Mutational analysis of a nanobody designed against a Nocardia ADF-H domain-containing protein

The target was an ADF-H domain-containing protein from Nocardia, possibly represented here by a single domain. The site comprised a helical surface, an adjoining strand, part of a second helix and nearby loops.

Target sequence: MHLSLDSAHGELDDFLADRVPNRYVRLRLRDEHTISPMDDGVAASFDDLLDDLPEAEACWVLVHFGYADSDGDRIIEPVILSWAPPAMRGSAGAQLVLGARDIALRLTEPVPQILLTRRMSHQDVAQFLRSRH

Starting nanobody (VHH) sequence: EVQLVESGGGLVQPGGSLRLSCTASGMKYEVVLMGWYRQAPGNQRELAATILDSGDTLYADSVKGRFTISRDKNTVYLQMNSLKPEDTAVYYCHLITLGGGLELNEYWGQGTQVTVSS

Structure prediction before any mutation:
Amino acid sequence: MHLSLDSAHGELDDFLADRVPNRYVRLRLRDEHTISPMDDGVAASFDDLLDDLPEAEACWVLVHFGYADSDGDRIIEPVILSWAPPAMRGSAGAQLVLGARDIALRLTEPVPQILLTRRMSHQDVAQFLRSRH
Amino acid sequence: EVQLVESGGGLVQPGGSLRLSCTASGMKYEVVLMGWYRQAPGNQRELAATILDSGDTLYADSVKGRFTISRDKNTVYLQMNSLKPEDTAVYYCHLITLGGGLELNEYWGQGTQVTVSS
């Protein structure tokens, strides 16, 4: 199954063009063949963005993640966050992982794909990204 | 270095069967899923079947009921029954690992040709 992003091209292009901290696009499975936007915007904080994760459905969040590196320099880096509520992890697992892949391919640049847990914070993600550098 | 070694392709008549296999080696991190994509001439590469380490499976609608994916450790199998000319494609082994518990990394085999023709 190849998931279609035809309904999301505009939102993805706008996301790549607007590299502002906490600029995001939230995507979901609309049906078994299609990934479509839920919403987009600029969140007040990364933690606010995570507080809005759906409790009853899986989704992907693309976000320009802003943090300070180990030298104190400000970095803004796009990431793909994959979210499944605990009740859905078994049934959504393959589509969640494969959907993140299809989104990353559409972006045409390397973008970290992170499996998000409900308890992760801005600091948790920043520390992970620092360890890669 | 991650390596994927595929086998089992070939020429078969409509209604026949083939079994593909793919063995993965060299992984530094846990394998989250293994599967098969296929690409017919002039088309995009598309998912045929995938299996997670949990045992959960996902099939393309076009192959449901005819193809069965299974996994034994780091080897994935695709049993293809009731083959149709429309199944003719290069079949690619596919692997995703989870590095450090957070990052997904993707790997591909070189492909094996399946031809269904009378």

All structures and outcomes below came from computation, and no affinity was measured. Residues were numbered sequentially along each chain, not by an antibody scheme. Every mutation was made in the binder, on the best design so far, termed the parent sequence.

1. The I96L variant was predicted to bind about as well as the parent sequence. Both isomers at this CDR3 position packed against Val97 on the target helix, suggesting that either shape could cover that hydrophobic spot. The mutation was not retained.

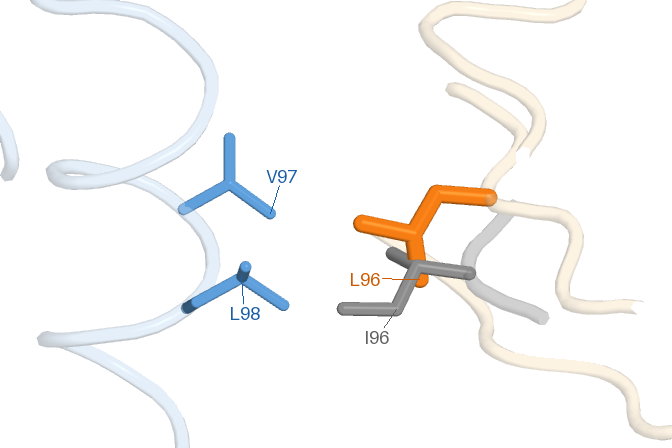
I96L beside target Val97 and Leu98, with the old side chain gray, the new one orange and target residues blue. These views use one predicted model apiece and draw its polar contacts as dashes; the text follows the consensus of the predictions, so the two can differ.

2. With I96V and N105Q introduced together, predicted affinity fell. Binder Ile96 had touched target Val97, whereas Asn105, also in CDR3, had no consistent contact. The variant could not be placed reliably on the target. Valine may have been too short, but the mutations were not separated here, and both were discarded.

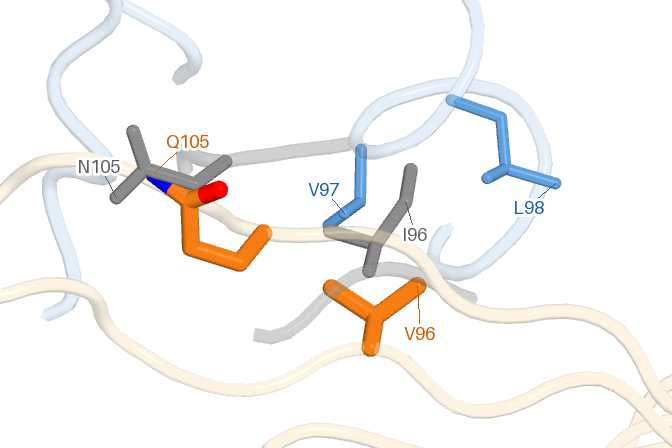
I96V and N105Q, with target Val97 and Leu98.

3. The combination of D56N and L104N was predicted to be detrimental. Asp56 in CDR2 had rested against target Gly90, while Leu104 in CDR3 had packed on target Val97 and formed a backbone hydrogen bond with Gln113. No dependable binding mode emerged. A polar amide plausibly suited Val97 poorly, although neither mutation was isolated. The parent sequence stood.

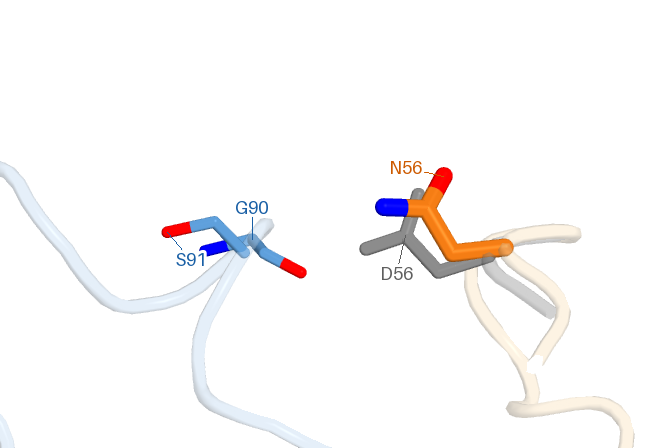
D56N near target Gly90 and Ser91, with the variant overlaid on the earlier design's pose.

4. The E106G variant was a weaker predicted binder and was dropped. Glu106 in CDR3 had lain against target Arg101 and formed a salt bridge with it. Glycine could supply neither the charge nor the side-chain surface, which may explain why the variant's position on the target became uncertain.

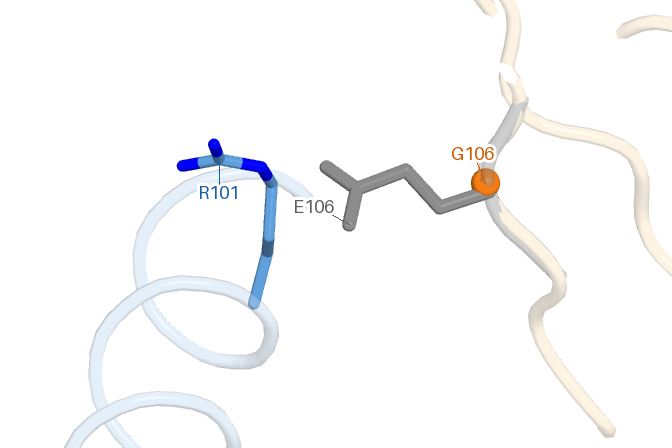
E106G and target Arg101, with the variant overlaid on the earlier design's pose.

5. On introducing L52M, computed affinity rose. Leucine at this CDR2 position had covered target Gly93 and Ala94; methionine kept both and also reached Val97. Its longer, flexible side chain probably lay better along these small helix residues, even though binder Tyr37 lost its hydrogen bond to target Arg101. This variant became the parent sequence.

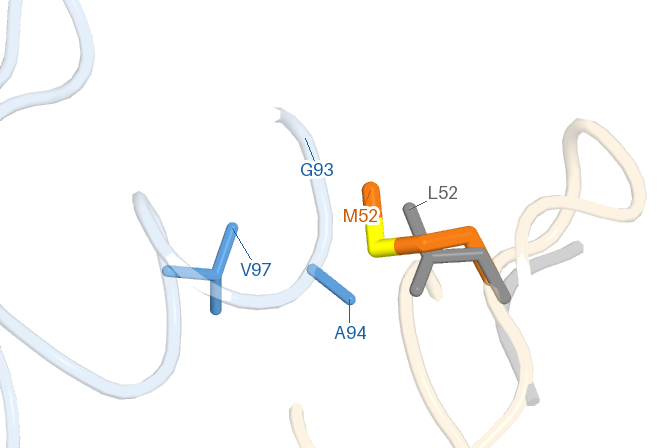
L52M with target Gly93, Ala94 and Val97.

6. L104V was predicted to impair binding and was not kept. Valine touched target Leu115 but lacked the backbone hydrogen bond that Leu104 had made to Gln113. Binder Glu103 also lost its salt bridge to target Arg132, and binder Trp108 its contact with Arg101. The shorter, β-branched residue may have shifted CDR3 along the target strand.

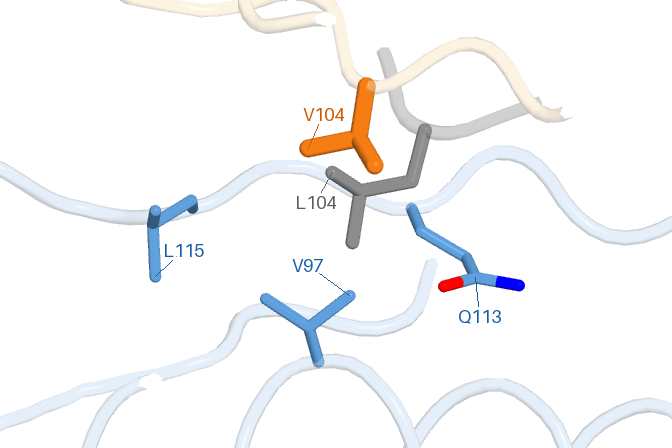
L104V with target Val97, Gln113 and Leu115.

7. The variant carrying Y29F and G99Y was a far stronger predicted binder. Position 29 in CDR1 made no persistent contact with either side chain. In CDR3, Gly99 had only grazed target Phe128, whereas Tyr99 packed against it, and binder Leu104 regained contact with target Val97. Aromatic packing was the likeliest explanation, although neither mutation was tested alone. Both entered the parent sequence.

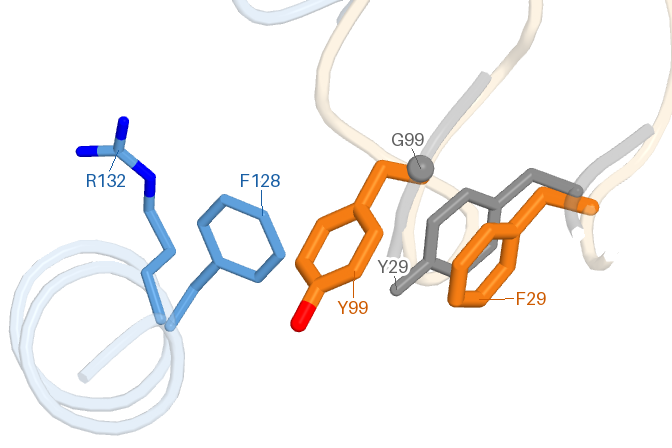
G99Y and Y29F, with target Phe128 and Arg132.

8. With L33I in place, predicted affinity held roughly steady. Isoleucine, like leucine, set this CDR1 position against target Val97 and Leu98, consistent with a patch that accepted either medium-sized aliphatic residue. A like-charge approach between binder Asp61 and target Glu32 disappeared without evident benefit. Leucine was kept.

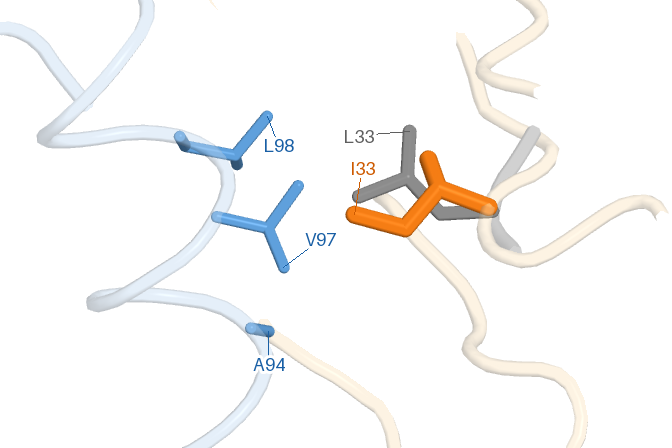
L33I with target Ala94, Val97 and Leu98.

9. The reversion M52L was predicted to be unfavorable. Both residues contacted target Gly93 and Ala94 in this background, but with leucine, binder Leu104 no longer packed on target Val97. Methionine was thus preferred in both directions, perhaps through a subtly better seating on the helix, and it remained.

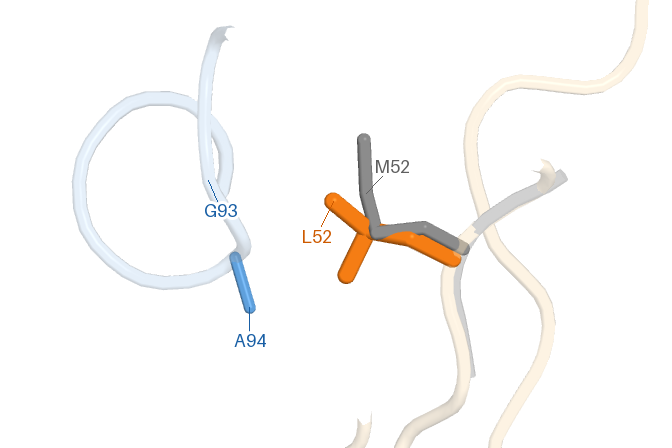
M52L with target Gly93 and Ala94.

10. The L33W and D56E double variant was predicted to bind far more weakly and was discarded. Binder Leu33 had packed on target Val97 and Leu98, while Asp56 by then had no regular contact. The complex could not be modelled with confidence. Crowding of the helix by tryptophan seemed likely, but a contribution from D56E was not excluded.

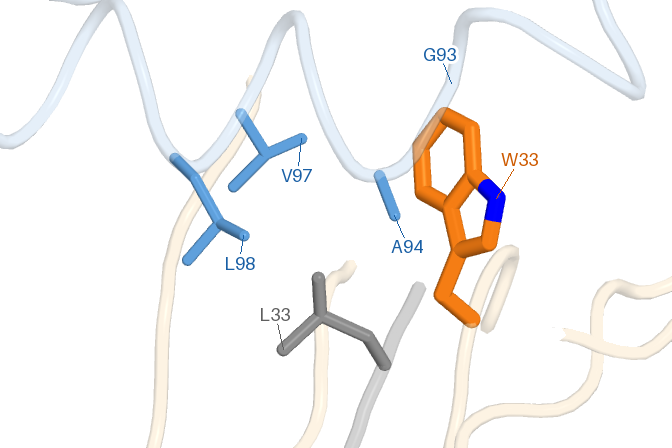
L33W with target Gly93, Ala94, Val97 and Leu98.

11. When L102F was introduced, predicted affinity dropped sharply. Phenylalanine preserved this CDR3 position's packing on target Ile114, Met120 and Phe128 and its backbone hydrogen bond to Leu115. Elsewhere, binder Thr50 lost target Leu98, and binder Leu104 lost Val97. The ring may have been too bulky for the pocket, displacing other parts of the binder. It was not retained.

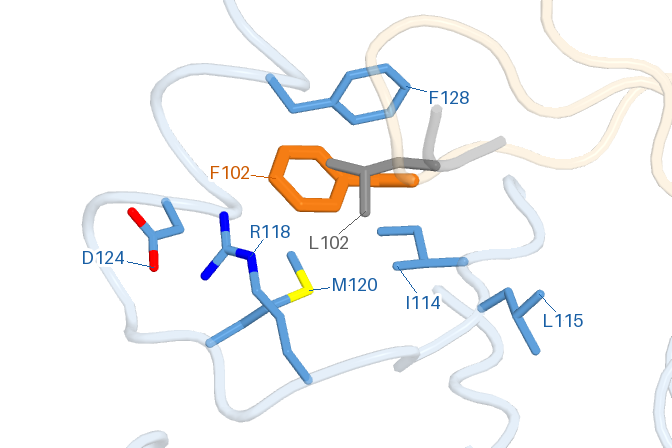
L102F among target Ile114, Leu115, Met120 and Phe128.

12. L58F was computed to be strongly detrimental. Leu58 in CDR2 had contacted target Ala94 and Gln95; phenylalanine kept Gln95 but exchanged Ala94 for His2. Binder Leu47, in the framework, also lost target Leu98. The larger ring apparently fitted less closely against the helix, and the parent sequence was unchanged.

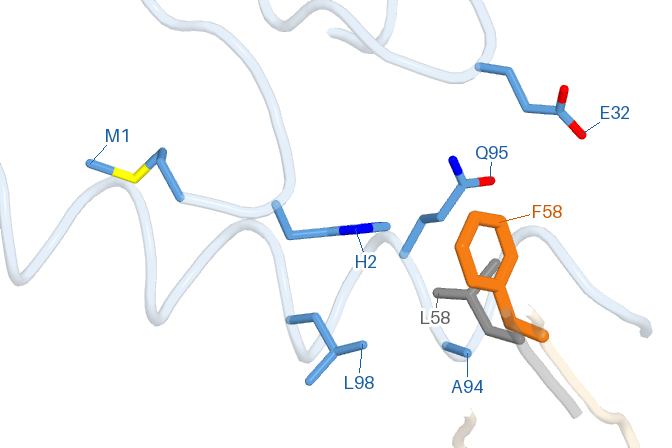
L58F with target His2, Ala94, Gln95 and Leu98.

13. The L33S variant was a much weaker predicted binder and was set aside. Where leucine had covered target Val97 and Leu98, serine scarcely reached Val97, and binder Leu104 lost its Val97 contact too. A small polar residue probably left this hydrophobic patch underfilled, unlike the tolerated isoleucine.

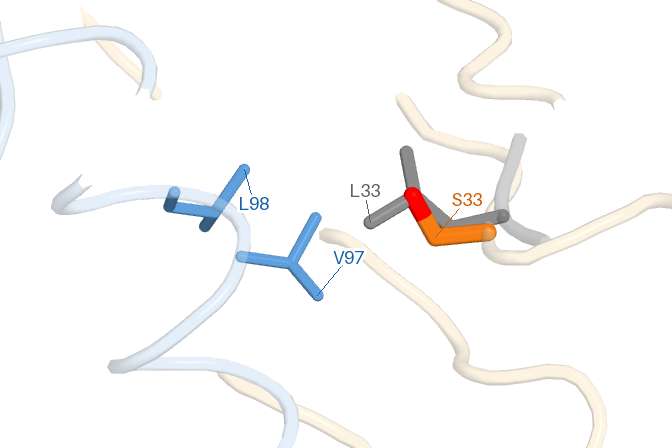
L33S with target Val97 and Leu98.

14. With L33I and L102F combined, modelled affinity fell steeply. Both positions kept their target partners, but binder Tyr99 no longer packed on target Phe128. Because L33I alone had been neutral and L102F alone strongly unfavorable, the phenylalanine was the probable cause. Neither mutation was carried forward.

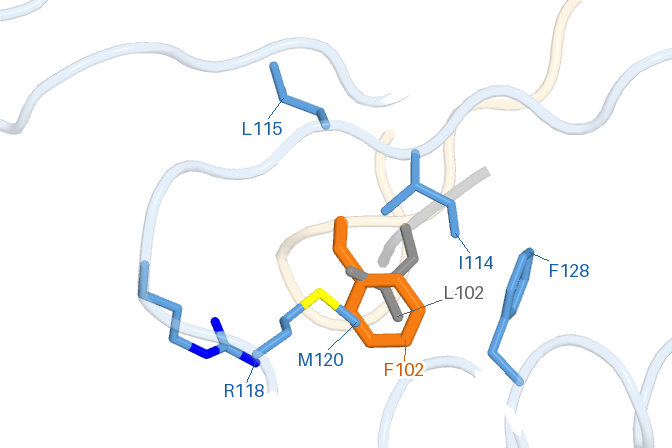
L102F with target Ile114, Leu115, Met120 and Phe128.

15. L98P was predicted to harm binding severely. Binder Leu98, in CDR3, had packed on target Leu115, whereas proline found no stable partner. Binder Leu47 and Thr50 lost the target's own Leu98, and Tyr99 lost target Phe128. New contacts with target Ala94, Arg101 and Pro112 did not compensate. Proline's constrained backbone may have reshaped the loop, and leucine stayed.

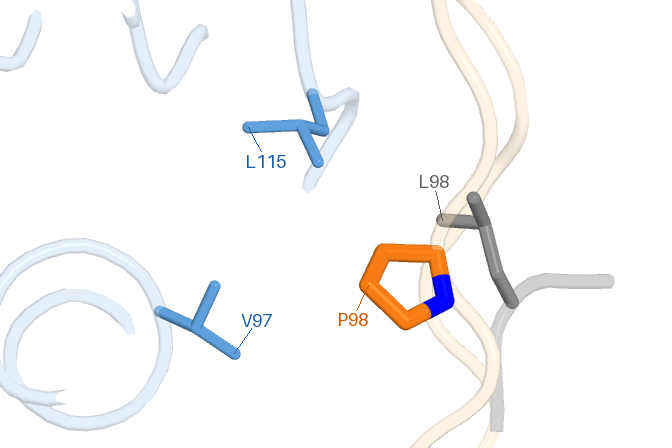
L98P with target Val97 and Leu115.

16. The V32F variant was expected to bind far more weakly and was not adopted. Val32 in CDR1 had merely brushed target Val97; phenylalanine packed on Val97 and Leu115, and binder Leu33 gained target Ala94. These added contacts did not explain the outcome, although the ring might have crowded the neighboring CDR3.

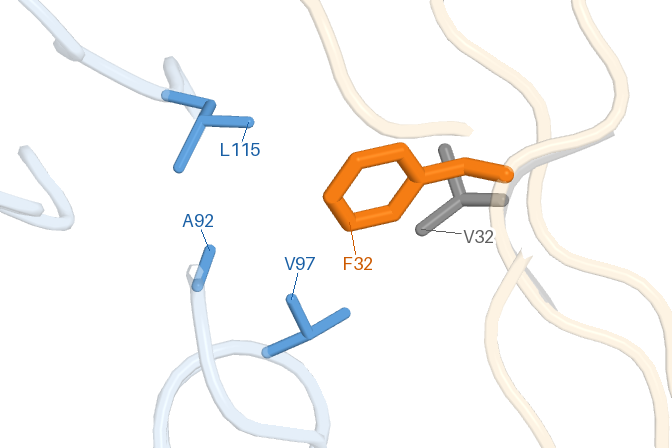
V32F with target Ala92, Val97 and Leu115.

17. With N105Q alone, predicted affinity rose. Neither amide consistently touched the target, so the effect was presumably indirect: binder Leu58 gained target His2, and binder Asp61 no longer lay close to the like-charged target Glu32. The result pointed to I96V as the liability in variant 2, although the parent sequences differed. N105Q was retained.

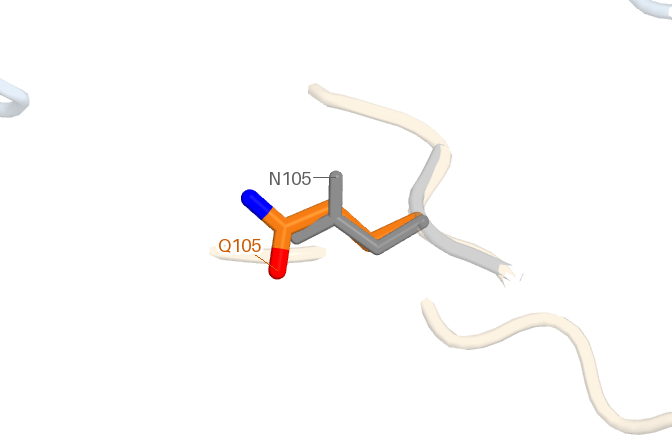
N105Q, with no target residue near enough to be drawn.

Variant 17 was the best design overall, carrying Y29F, L52M, G99Y and N105Q. It was predicted to bind far better than the starting nanobody, and its interface was modelled with confidence.

Final sequence: EVQLVESGGGLVQPGGSLRLSCTASGMKFEVVLMGWYRQAPGNQRELAATIMDSGDTLYADSVKGRFTISRDKNTVYLQMNSLKPEDTAVYYCHLITLYGGLELQEYWGQGTQVTVSS

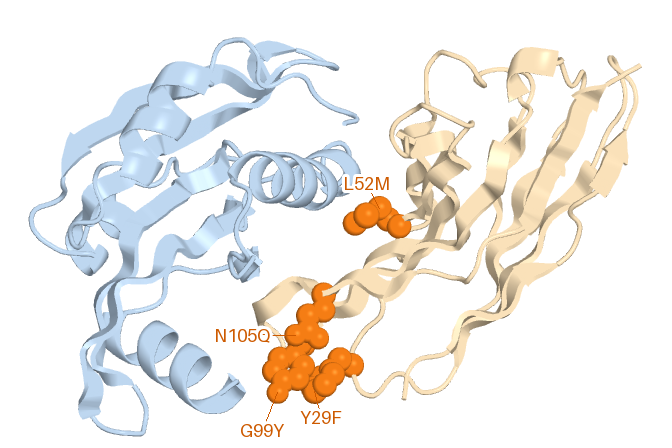
The final complex, with the target pale blue, the binder pale orange and side chains differing from the start as orange spheres.

Overall, the predictions favored moderately sized hydrophobic residues over the target helix bearing Ala94, Val97 and Leu98. In the binder, this meant leucine or isoleucine at 33 and 96, methionine at 52, leucine at 58 and valine at 32. Along the target strand, they favored leucines at binder positions 98, 102 and 104, with Leu102 filling the pocket of target Ile114, Met120 and Phe128, and the backbones of 102 and 104 bonding to target Leu115 and Gln113. Binder Tyr99, introduced together with Phe29, covered target Phe128, while Glu103 and Glu106 paired with target Arg132 and Arg101, respectively. Glutamine was preferred to asparagine at 105, outside the direct interface.

The predictions disfavored phenylalanine at binder positions 32, 58 and 102, serine at 33, proline at 98, valine at 104 and glycine at 106. Tryptophan at 33, valine at 96 and asparagine at 104 were also suspect, though tested only alongside other mutations. Side chains of fitting size and shape were favored over those that simply added bulk or contacts.